# Substitutions in an antibody Fv modelled against a glycolipid transfer protein domain

The target was a glycolipid transfer protein domain-containing protein from Aegilops tauschii subsp. strangulata, possibly represented here by a single domain. Its site combined helical surfaces with a loop in which arginines flanked small, polar and aliphatic residues.

Target sequence: MLEDIGKLPSVDSTITKARAVTVFLYAHTRVLSLMREFLGKDLVRSGITRFATAYLNLESMLDNKKQLQKLFRSDQLDEMGYLKKAKGSEANKTVRSEFFWRGVDIAVKFFEPL

The binder was an antibody Fv comprising a heavy chain (HC) and a light chain (LC), each numbered sequentially rather than by an antibody convention.

Starting sequences: VH: QVQLQQSRAELARPGASVKMSCKASGYDFTLYDIQWVKQRPGQALEWIGYIFARKGITKNNQKFKDKATLTADKSSSTAYMQLSSLTSDDSAVYYCARWDLLDAYWGQGTTLTVSS VL: DIVLTQSPAILSVTPGDSVSLSCRASQSVSDELHWYQQRSHESPRLLITYADILASGIPSRFSGNGSGTDFTLNINSVETEDFGMYFCQQSGSWPLTFGGGTKLEIK

Folding the sequences together gives this model.
């Protein structure tokens, strides 16, 4: 029982990982341009005051899950070289992780009543 | 494109109240919170609080709990801050801001002068 | 409240010099430390977010590093438009707090 609960993604961990993906996408002009091609729009970005707007960022990512996964698997992004650097590598691992996406779904549902 | 336009300078007497505004344009006002910051000459900036208009959520620095009241009008995309029981210590420039991960948008500031 | 201590209070330099500004937190803020520039009579301008990430439109001569309690803003080859106030801000703990600033002035 407790062991199974301990395997669930925490809301805080999920928000931190989503922030890191968003920062990676927006920090590099070429990555941002490519993201916009794959998504057809911008993500909702959370402010630095975490939890009040964090769920809108998570919801925005969830709505674009397929497009984000396609972006991170694309040759275009890989050829830029950013995925070899620490922050790009972590963003790539996060977007490829179904554990992360389960955390996003849980967090959005947890914050929705607010 | 994102703009925060603040109301004009205020002159007030001790004990009075003032209400200043911050009108947002160039984005969906309900997707981001509005921060309020105080700056006295020669002193550090002080965070007052924020308002998230979509849910009506506010958070205030405890120091300003009884001083500042934050409200918003979604239909006009305008955030408001009311300062009550004014003293000379309230004389400052007050900023509204929208802080993103990689961008910060600040209003031009509203100067409040409290004098007898 | 987390206290952010900036040093030096005043830094006098000649254009072309490279400088480092310090911000020290009274307790860990992880990577949640942001740097602003404020010129006289202007609104603050975000330079660095999350310790080491350059804000949109900021020249690459600005960089940041650090984590936990000790943070540095670096300006490589100061230009005349860089003179003004620099302050740090943390978002790791409520309430949000700002450092007292470092004035960068021409020697």
């Amino acid at each position: 029982m407790l062991e199974d609960i301990g395997k669930l993604p925490s809301v805080d961990s999920t928000i931190t990982k989503a922030r890191a993906v968003t920062v990676f996408l927006y920090a590099h002009t070429r990555v941002l341009s490519l993201m916009r091609e794959f998504l057809g729009k911008d993500l909702v970005r959370s402010g630095i005051t975490r939890f009040a707007t964090a769920y809108l960022n998570l919801e925005s990512m969830l709505d674009n899950k397929k497009q984000l996964q396609k972006l991170f698997r694309s040759d275009q992004l890989d050829e830029m070289g950013y995925l070899k650097k620490a922050k790009g590598s972590e963003a790539n691992k996060t977007v490829r992780s179904e554990f992360f996406w389960r955390g996003v779904d849980i967090a959005v549902k947890f914050f929705e009543p607010l | 494109q994102v703009q925060l336009q603040q109301s004009r300078a205020e002159l007030a007497r001790p004990g009075a109240s003032v209400k200043m505004s911050c009108k947002a344009s160039g984005y969906d006002f309900t997707l981001y919170d509005i921060q309020w910051v105080k700056q006295r000459p020669g002193q550090a900036l002080e965070w007052i609080g924020y308002i998230f208009a979509r849910k009506g959520i506010t958070k205030n620095n405890q120091k300003f709990k009884d001083k500042a009241t934050l409200t918003a009008d979604k239909s006009s995309s305008t955030a408001y801050m009311q300062l009550s029981s004014l003293t000379s210590d309230d004389s400052a420039v007050y900023y509204c801001a929208r802080w993103d991960l990689l961008d910060a948008y600040w209003g031009q500031g509203t100067t409040l002068t409290v004098s007898s | 409240d987390i206290v952010l201590t900036q040093s030096p209070a005043i830094l006098s330099v000649t254009p072309g010099d490279s400088v480092s500004l310090s911000c020290r937190a009274s307790q860990s803020v992880s990577d949640e430390l942001h740097w602003y520039q404020q010129r006289s009579h202007e609104s603050p301008r975000l330079l660095i977010t999350y310790a080491d990430i350059l804000a949109s439109g900021i020249p690459s001569r600005f960089s940041g590093n650090g984590s936990g309690t000790d943070f540095t803003l670096n300006i490589n080859s100061v230009e005349t438009e860089d003179f003004g106030m620099y302050f740090c801000q943390q978002s790791g703990s409520w309430p949000l707090t700002f450092g007292g600033g470092t004035k960068l002035e021409i020697k």

All structures and outcomes were computational predictions, and nothing was measured in a laboratory. Each candidate was made from, and compared with, the parent sequence, meaning the best design up to that point.

## LC isoleucine 53 to arginine

LC Ile53, in CDR-L2, rested against target Val23. With arginine in its place, the candidate was predicted to bind worse and was set aside. The arginine reached target Val23 and Ala27 but lay near Lys87, while HC Leu102 lost its contact with target Ala27. Repulsion between the two positive side chains probably contributed.

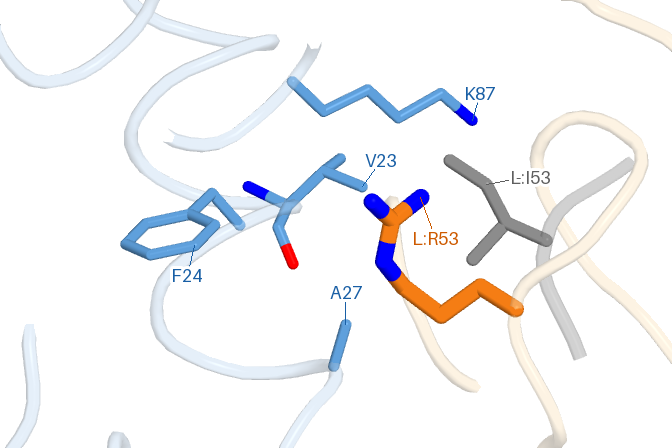
LC isoleucine 53 (gray) to arginine (orange), with target Val23, Ala27 and Lys87 in blue. The close-ups each come from a single predicted structure, whose polar contacts are dashed; the text counts only contacts that most of the models share.

## HC threonine 30 to leucine, HC lysine 55 to phenylalanine and LC tyrosine 50 to glutamate

HC Thr30 grazed target Leu56, HC Lys55 skirted target Tyr55, Glu112 and Leu114, and LC Tyr50 lay against target Arg19. Replacing all three gave a candidate predicted to bind far worse. It could not be placed reliably on the target, so the cause remained unresolved.

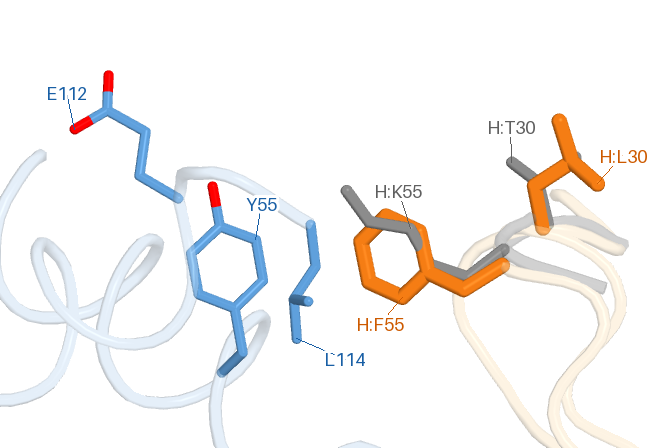
HC lysine 55 to phenylalanine and threonine 30 to leucine, with target Tyr55, Glu112 and Leu114.

## HC arginine 54 to tyrosine, HC aspartate 100 to glutamine and LC serine 91 to aspartate

HC Arg54 brushed target Tyr55 and Leu56, HC Asp100 formed a salt bridge with target Arg45, and LC Ser91 contacted target Ile48. Predicted binding was far worse, and no dependable complex emerged. Removing a salt bridge or placing a charge beside isoleucine could have been costly, but the effects were not separable.

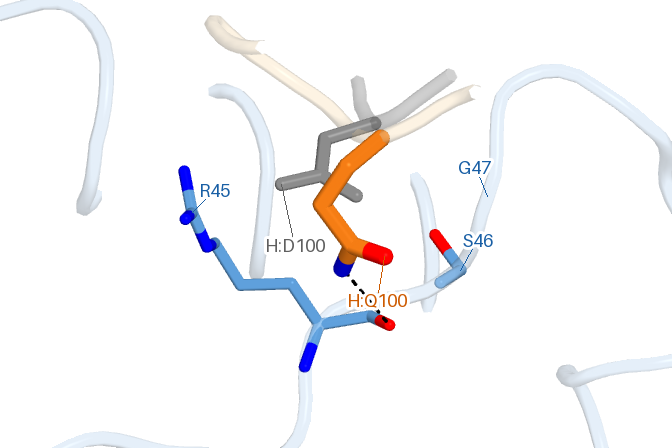
HC aspartate 100 to glutamine, with target Arg45, Ser46 and Gly47.

## HC arginine 54 to valine

This substitution changed only HC Arg54, a CDR-H2 residue in marginal contact with target Tyr55 and Leu56. The candidate was predicted to bind worse, and its position on the target was uncertain. The arginine's sparse contacts did not explain the loss.

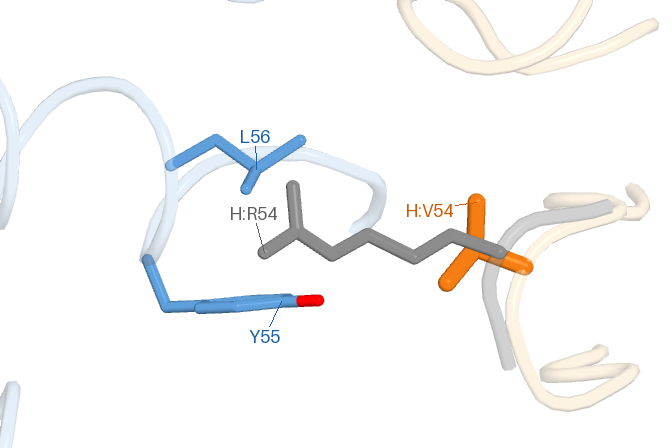
HC arginine 54 to valine, with target Tyr55 and Leu56.

## HC phenylalanine 52 to histidine, arginine 54 to serine and aspartate 103 to proline

HC Phe52 covered target Ala52, Thr53 and Leu56, HC Arg54 grazed target Tyr55 and Leu56, and HC Asp103 paired with target Arg45. The combination was predicted to bind far worse and yielded no trustworthy arrangement. A more polar ring on the helix, or a proline constraining CDR-H3, may have contributed.

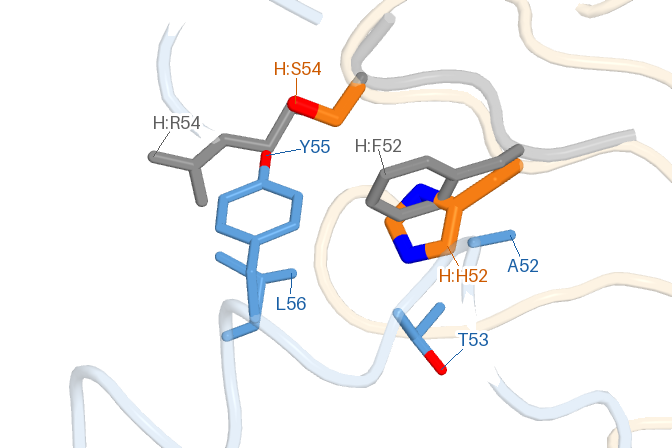
HC phenylalanine 52 to histidine and arginine 54 to serine, overlaid on the parent's pose, with target Ala52, Thr53, Tyr55 and Leu56.

## HC threonine 30 to valine and LC serine 91 to asparagine

HC Thr30 scarcely reached target Leu56, whereas LC Ser91 sat directly against target Ile48. Together these substitutions worsened predicted binding. Asparagine may have crowded the target loop, although the modelled complex was too uncertain to show this.

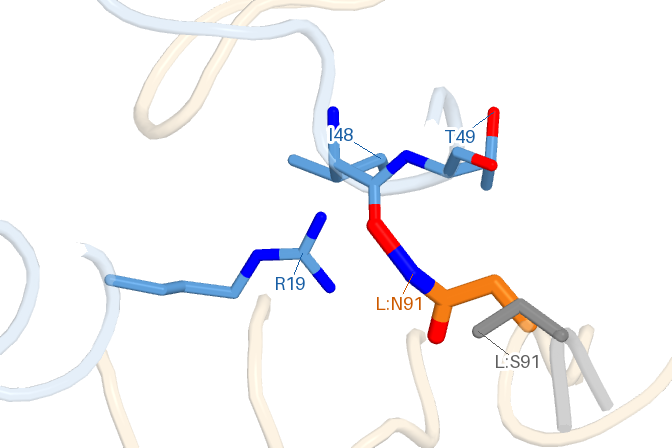
LC serine 91 to asparagine, with target Arg19, Ile48 and Thr49.

## HC lysine 55 to tryptophan

HC Lys55 lay at the rim, lightly touching target Tyr55, Glu112 and Leu114. The tryptophan candidate was predicted to bind worse, leaving the starting design as the parent sequence. No reliable contacts could be assigned. A rigid, bulky ring possibly suited this edge less well than a flexible lysine.

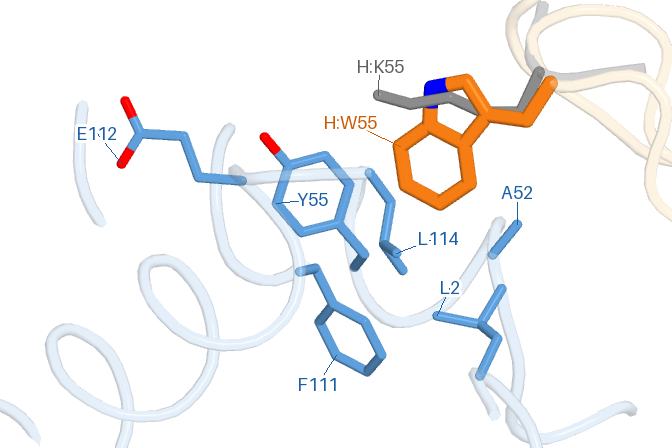
HC lysine 55 to tryptophan, with target Tyr55, Phe111, Glu112 and Leu114.

## HC tyrosine 50 to glutamine and aspartate 103 to glutamate

HC Tyr50, in CDR-H2, leaned on target Thr49 and Ala52, and HC Asp103 formed a salt bridge with target Arg45. This candidate was predicted to bind better and became the parent sequence.

HC Gln50 hydrogen-bonded to target Thr49 and joined HC Asp33, Phe52 and Ile57 around target Phe51. HC Glu103 made no persistent contact. Also lost were the hydrogen bond from HC Asp33 to target Thr49 and the salt bridge from LC Asp31 to target Arg19. Enclosing the target's aromatic ring plausibly outweighed these losses, although neither substitution was tested alone.

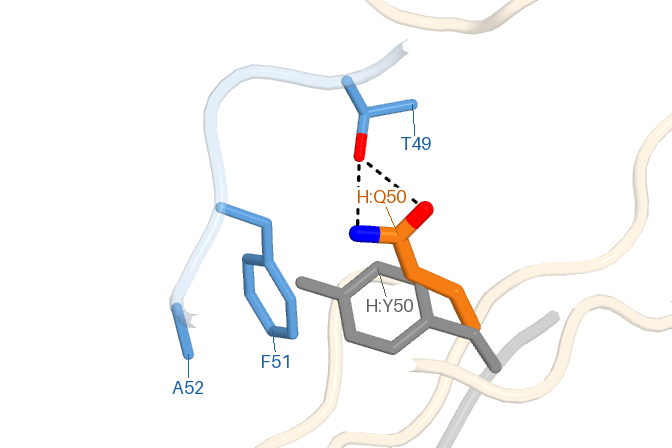
HC tyrosine 50 to glutamine, with target Thr49, Phe51 and Ala52.

## HC aspartate 33 to glutamate

HC Asp33, in CDR-H1, now lay against target Phe51. Lengthening it by one methylene gave better predicted binding, and the substitution was kept. Glutamate contacted target Phe51 and Thr53, and hydrogen-bonded to the backbone of Ala52 and Thr53 and to the Thr53 side chain. HC Phe52 lost contact with target Thr53, as did LC Ile53 with target Lys87. Because the charge was unchanged, the gain probably came from added reach.

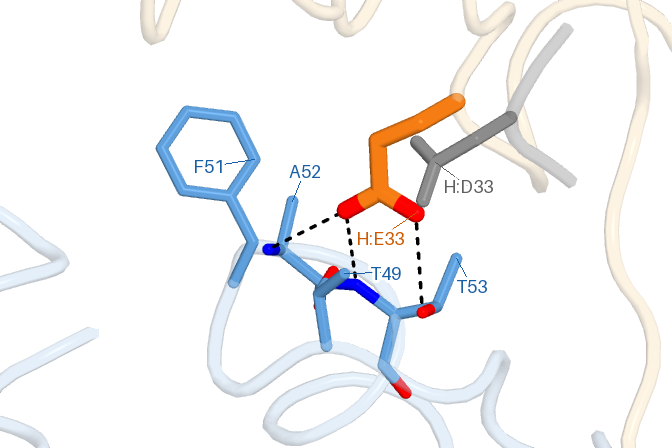
HC aspartate 33 to glutamate, with target Phe51, Ala52 and Thr53.

## HC glutamine 50 to tyrosine and tryptophan 99 to leucine

HC Gln50 hydrogen-bonded to target Thr49 and touched Phe51, while HC Trp99, in CDR-H3, rested on target Ile48. The pair was predicted to bind worse and was discarded.

HC Leu99 kept the contact with target Ile48 and added a hydrogen bond between their backbones. HC Tyr50 returned to target Thr49 and Ala52. HC Glu33 shifted toward target Thr49, losing Phe51 and its bond to the Ala52 backbone. This suggested that tyrosine disturbed the neighbouring glutamate, without excluding an effect of leucine.

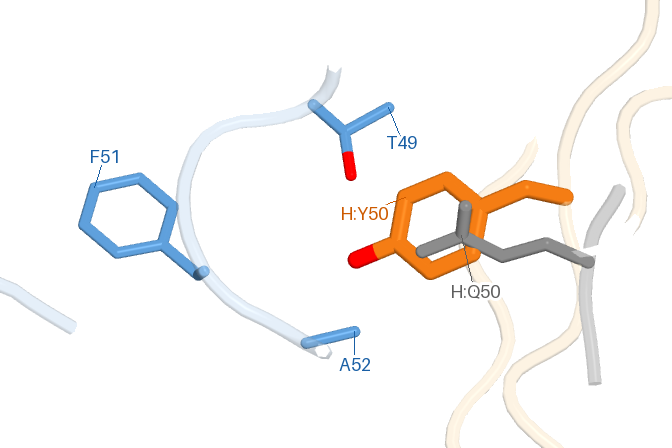
HC glutamine 50 to tyrosine, with target Thr49, Phe51 and Ala52.

## LC serine 91 to aspartate

LC Ser91, in CDR-L3, touched target Ile48 and hydrogen-bonded to its backbone. Aspartate made predicted binding worse and was not retained. It gained a salt bridge with target Arg19 but lost the backbone bond. The new pairing apparently did not repay that loss and the cost of holding a charge against a hydrophobic residue.

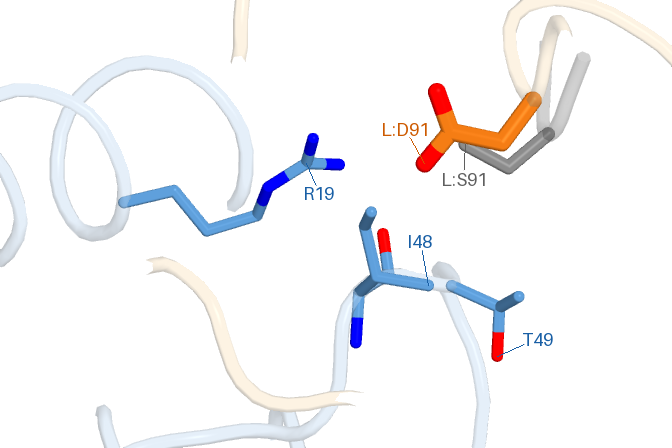
LC serine 91 to aspartate, with target Arg19, Ile48 and Thr49.

## HC tryptophan 99 to leucine, HC leucine 101 to valine and LC glutamate 32 to glutamine

HC Trp99 contacted target Ile48. HC Leu101 lay along target Arg19, Thr22 and Val23 and shared a backbone hydrogen bond with Ser46. LC Glu32 formed salt bridges with target Arg19 and Arg50. The candidate was predicted to bind better, and all three substitutions were carried forward.

HC Leu99 added a backbone bond with target Ile48, and HC Val101 preserved the one with target Ser46, while LC Gln32 lost both salt bridges. New hydrogen bonds linked HC Leu31, Lys55 and Tyr105 to target Thr53, Pro113 and Arg45, respectively. Smaller CDR-H3 side chains may have let the two loops fit more closely, although no single substitution could be credited.

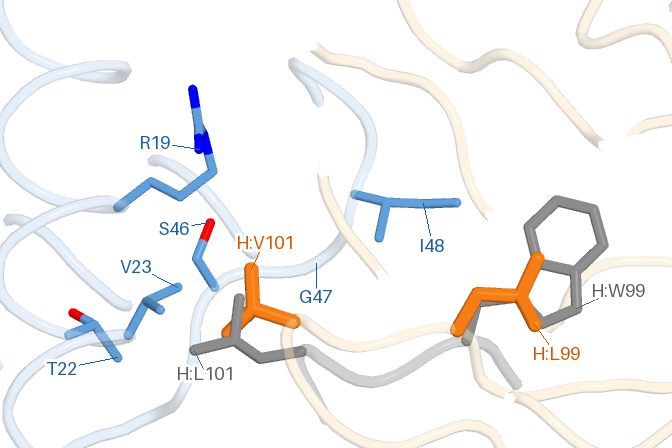
HC leucine 101 to valine and tryptophan 99 to leucine, with target Arg19, Val23, Ser46 and Ile48.

## LC glutamine 32 to glutamate and tyrosine 50 to leucine

LC Gln32 only skimmed target Ile48 and Arg50, and LC Tyr50 lay against target Arg19. Predicted to bind better, this candidate became the parent sequence. Glutamate recovered the salt bridges with target Arg19 and Arg50, and leucine maintained the Arg19 contact. HC Gln50 and Val101 gained packing against target Thr49 and Ile48, respectively, whereas HC Asp100 and Tyr105 lost their polar links to target Arg45. Restored charge pairing was a likely contributor, but its share could not be separated from that of leucine.

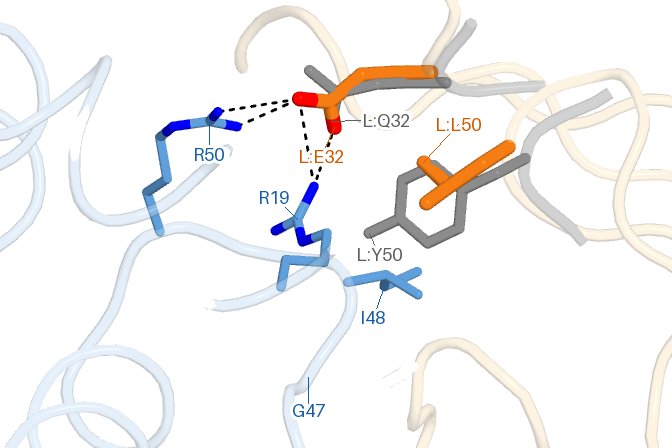
LC glutamine 32 to glutamate and tyrosine 50 to leucine, with target Arg19, Ile48 and Arg50.

## HC tyrosine 32 to phenylalanine, leucine 99 to lysine and leucine 102 to phenylalanine

HC Tyr32 touched target Val44, Arg45 and Thr53 and hydrogen-bonded to the Arg45 backbone. HC Leu99 held target Ile48 through packing and a backbone bond, and HC Leu102 met target Val23, Tyr26 and Ala27. The candidate was predicted to bind far worse and was dropped.

HC Phe32 retained only a faint contact with target Thr53, HC Lys99 lost the backbone bond, and HC Phe102 exchanged target Ala27 for Thr22 and Arg45. The missing hydroxyl, added charge and larger ring could each have loosened the fit.

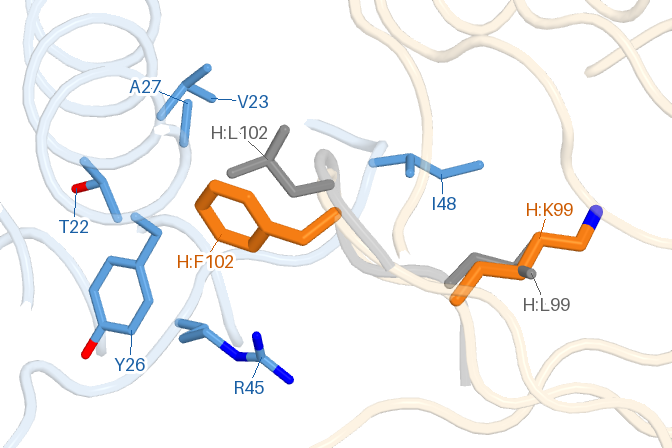
HC leucine 102 to phenylalanine and leucine 99 to lysine, with target Val23, Tyr26, Arg45 and Ile48.

## HC glutamine 50 to tyrosine and lysine 55 to arginine

HC Gln50 engaged target Thr49 and Phe51, while HC Lys55 just reached target Pro113. Predicted binding was far worse than for the parent sequence. HC Arg55 hydrogen-bonded to target Tyr55 and the Phe111 backbone, but HC Tyr50 merely grazed target Ala52. HC Glu33 lost target Phe51, and HC Leu31 and Tyr32 lost interactions with target Thr53. Gains at the rim seemingly could not offset disruption at the centre.

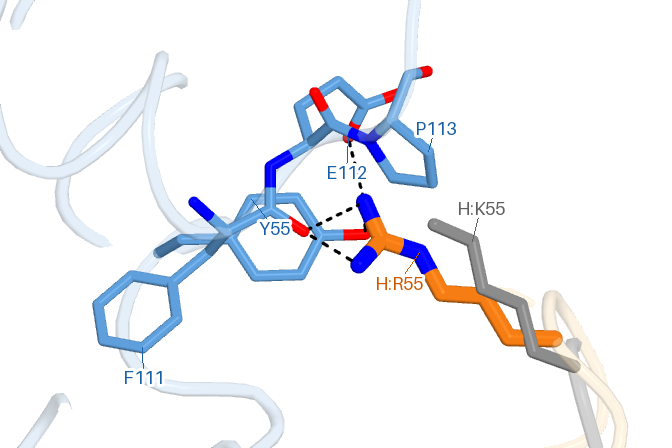
HC lysine 55 to arginine, with target Tyr55, Phe111 and Pro113.

## LC serine 91 to glutamine

LC Ser91 still contacted target Ile48 and bonded to its backbone. With glutamine there, the design was predicted to bind worse, so serine stayed. Both interactions survived, and HC Asp100 regained its salt bridge with target Arg45, so the contacts did not account for the decline.

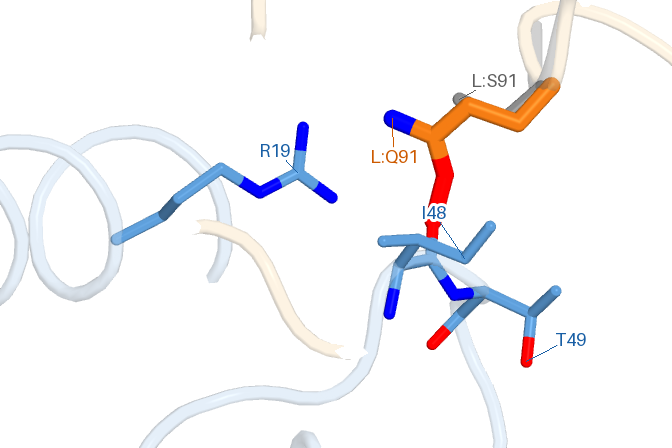
LC serine 91 to glutamine, with target Arg19, Ile48 and Thr49.

## HC glutamine 50 to tyrosine, HC glutamate 103 to serine and LC tryptophan 94 to aspartate

HC Gln50 engaged target Thr49 and Phe51, HC Glu103 had no stable target partner, and LC Trp94 covered target Thr49. This candidate was predicted to bind far worse. HC Tyr50 touched target Phe51 without bonding to Thr49, and neither HC Ser103 nor LC Asp94 made lasting contact. HC Phe52 also lost target Phe51. Stripping two partners from target Thr49 probably contributed.

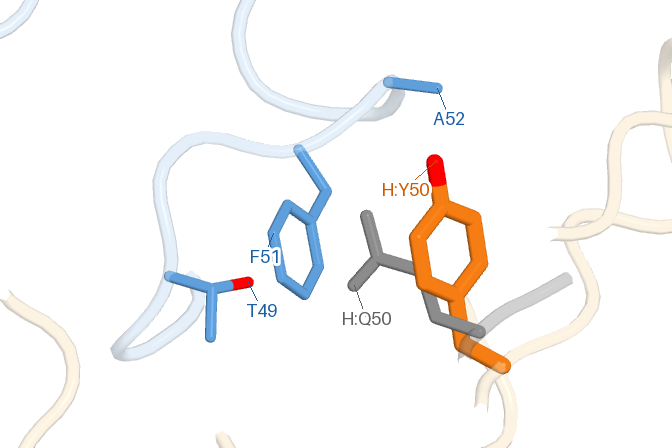
HC glutamine 50 to tyrosine, with target Thr49, Phe51 and Ala52.

## The final design and the target's preferences

The best design carried HC aspartate 33 to glutamate, tyrosine 50 to glutamine, tryptophan 99 to leucine, leucine 101 to valine and aspartate 103 to glutamate, together with LC tyrosine 50 to leucine. It was predicted to bind far better than the starting design, and its interface was modelled with confidence.

Final sequences: VH: QVQLQQSRAELARPGASVKMSCKASGYDFTLYEIQWVKQRPGQALEWIGQIFARKGITKNNQKFKDKATLTADKSSSTAYMQLSSLTSDDSAVYYCARLDVLEAYWGQGTTLTVSS VL: DIVLTQSPAILSVTPGDSVSLSCRASQSVSDELHWYQQRSHESPRLLITLADILASGIPSRFSGNGSGTDFTLNINSVETEDFGMYFCQQSGSWPLTFGGGTKLEIK

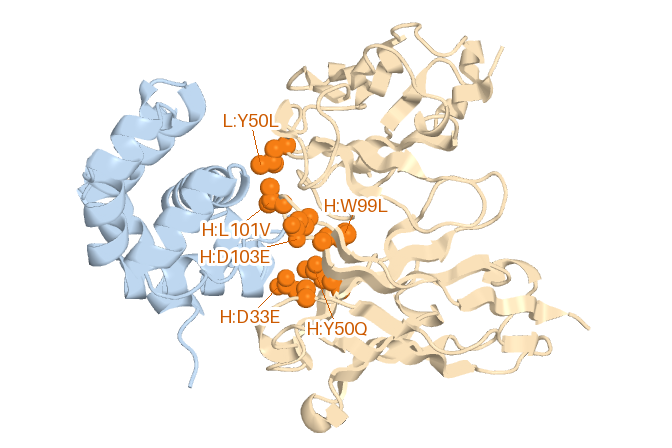
The final complex, with the target in pale blue, the binder in pale orange and side chains differing from the start as orange spheres.

The predictions favored a close fit to the target segment from Arg45 to Thr53, including its backbone. Glutamate at HC 33, long enough to bond to target Ala52 and Thr53, was the only gain isolated by a single substitution. Beside it, glutamine at HC 50 bonded to target Thr49 and helped HC Phe52, Ile57 and Lys59 surround target Phe51. Aliphatic residues at HC 99, 101 and 102 suited target Ile48 and the helix bearing Val23. The favored interface also retained tyrosine at HC 32, a small hydrogen-bonding serine at LC 91, tryptophan at LC 94 and acidic residues at LC 32 and 52 facing the target's basic side chains.

The predictions disfavored larger or charged residues at LC 91, arginine at LC 53 near target Lys87, and valine at HC 54 or tryptophan at HC 55. Every candidate restoring tyrosine at HC 50 also fared worse, though always alongside other substitutions. Overall, they favored preserving backbone hydrogen bonds and packing around target Ile48 and Phe51 over adding salt bridges or peripheral contacts at their expense.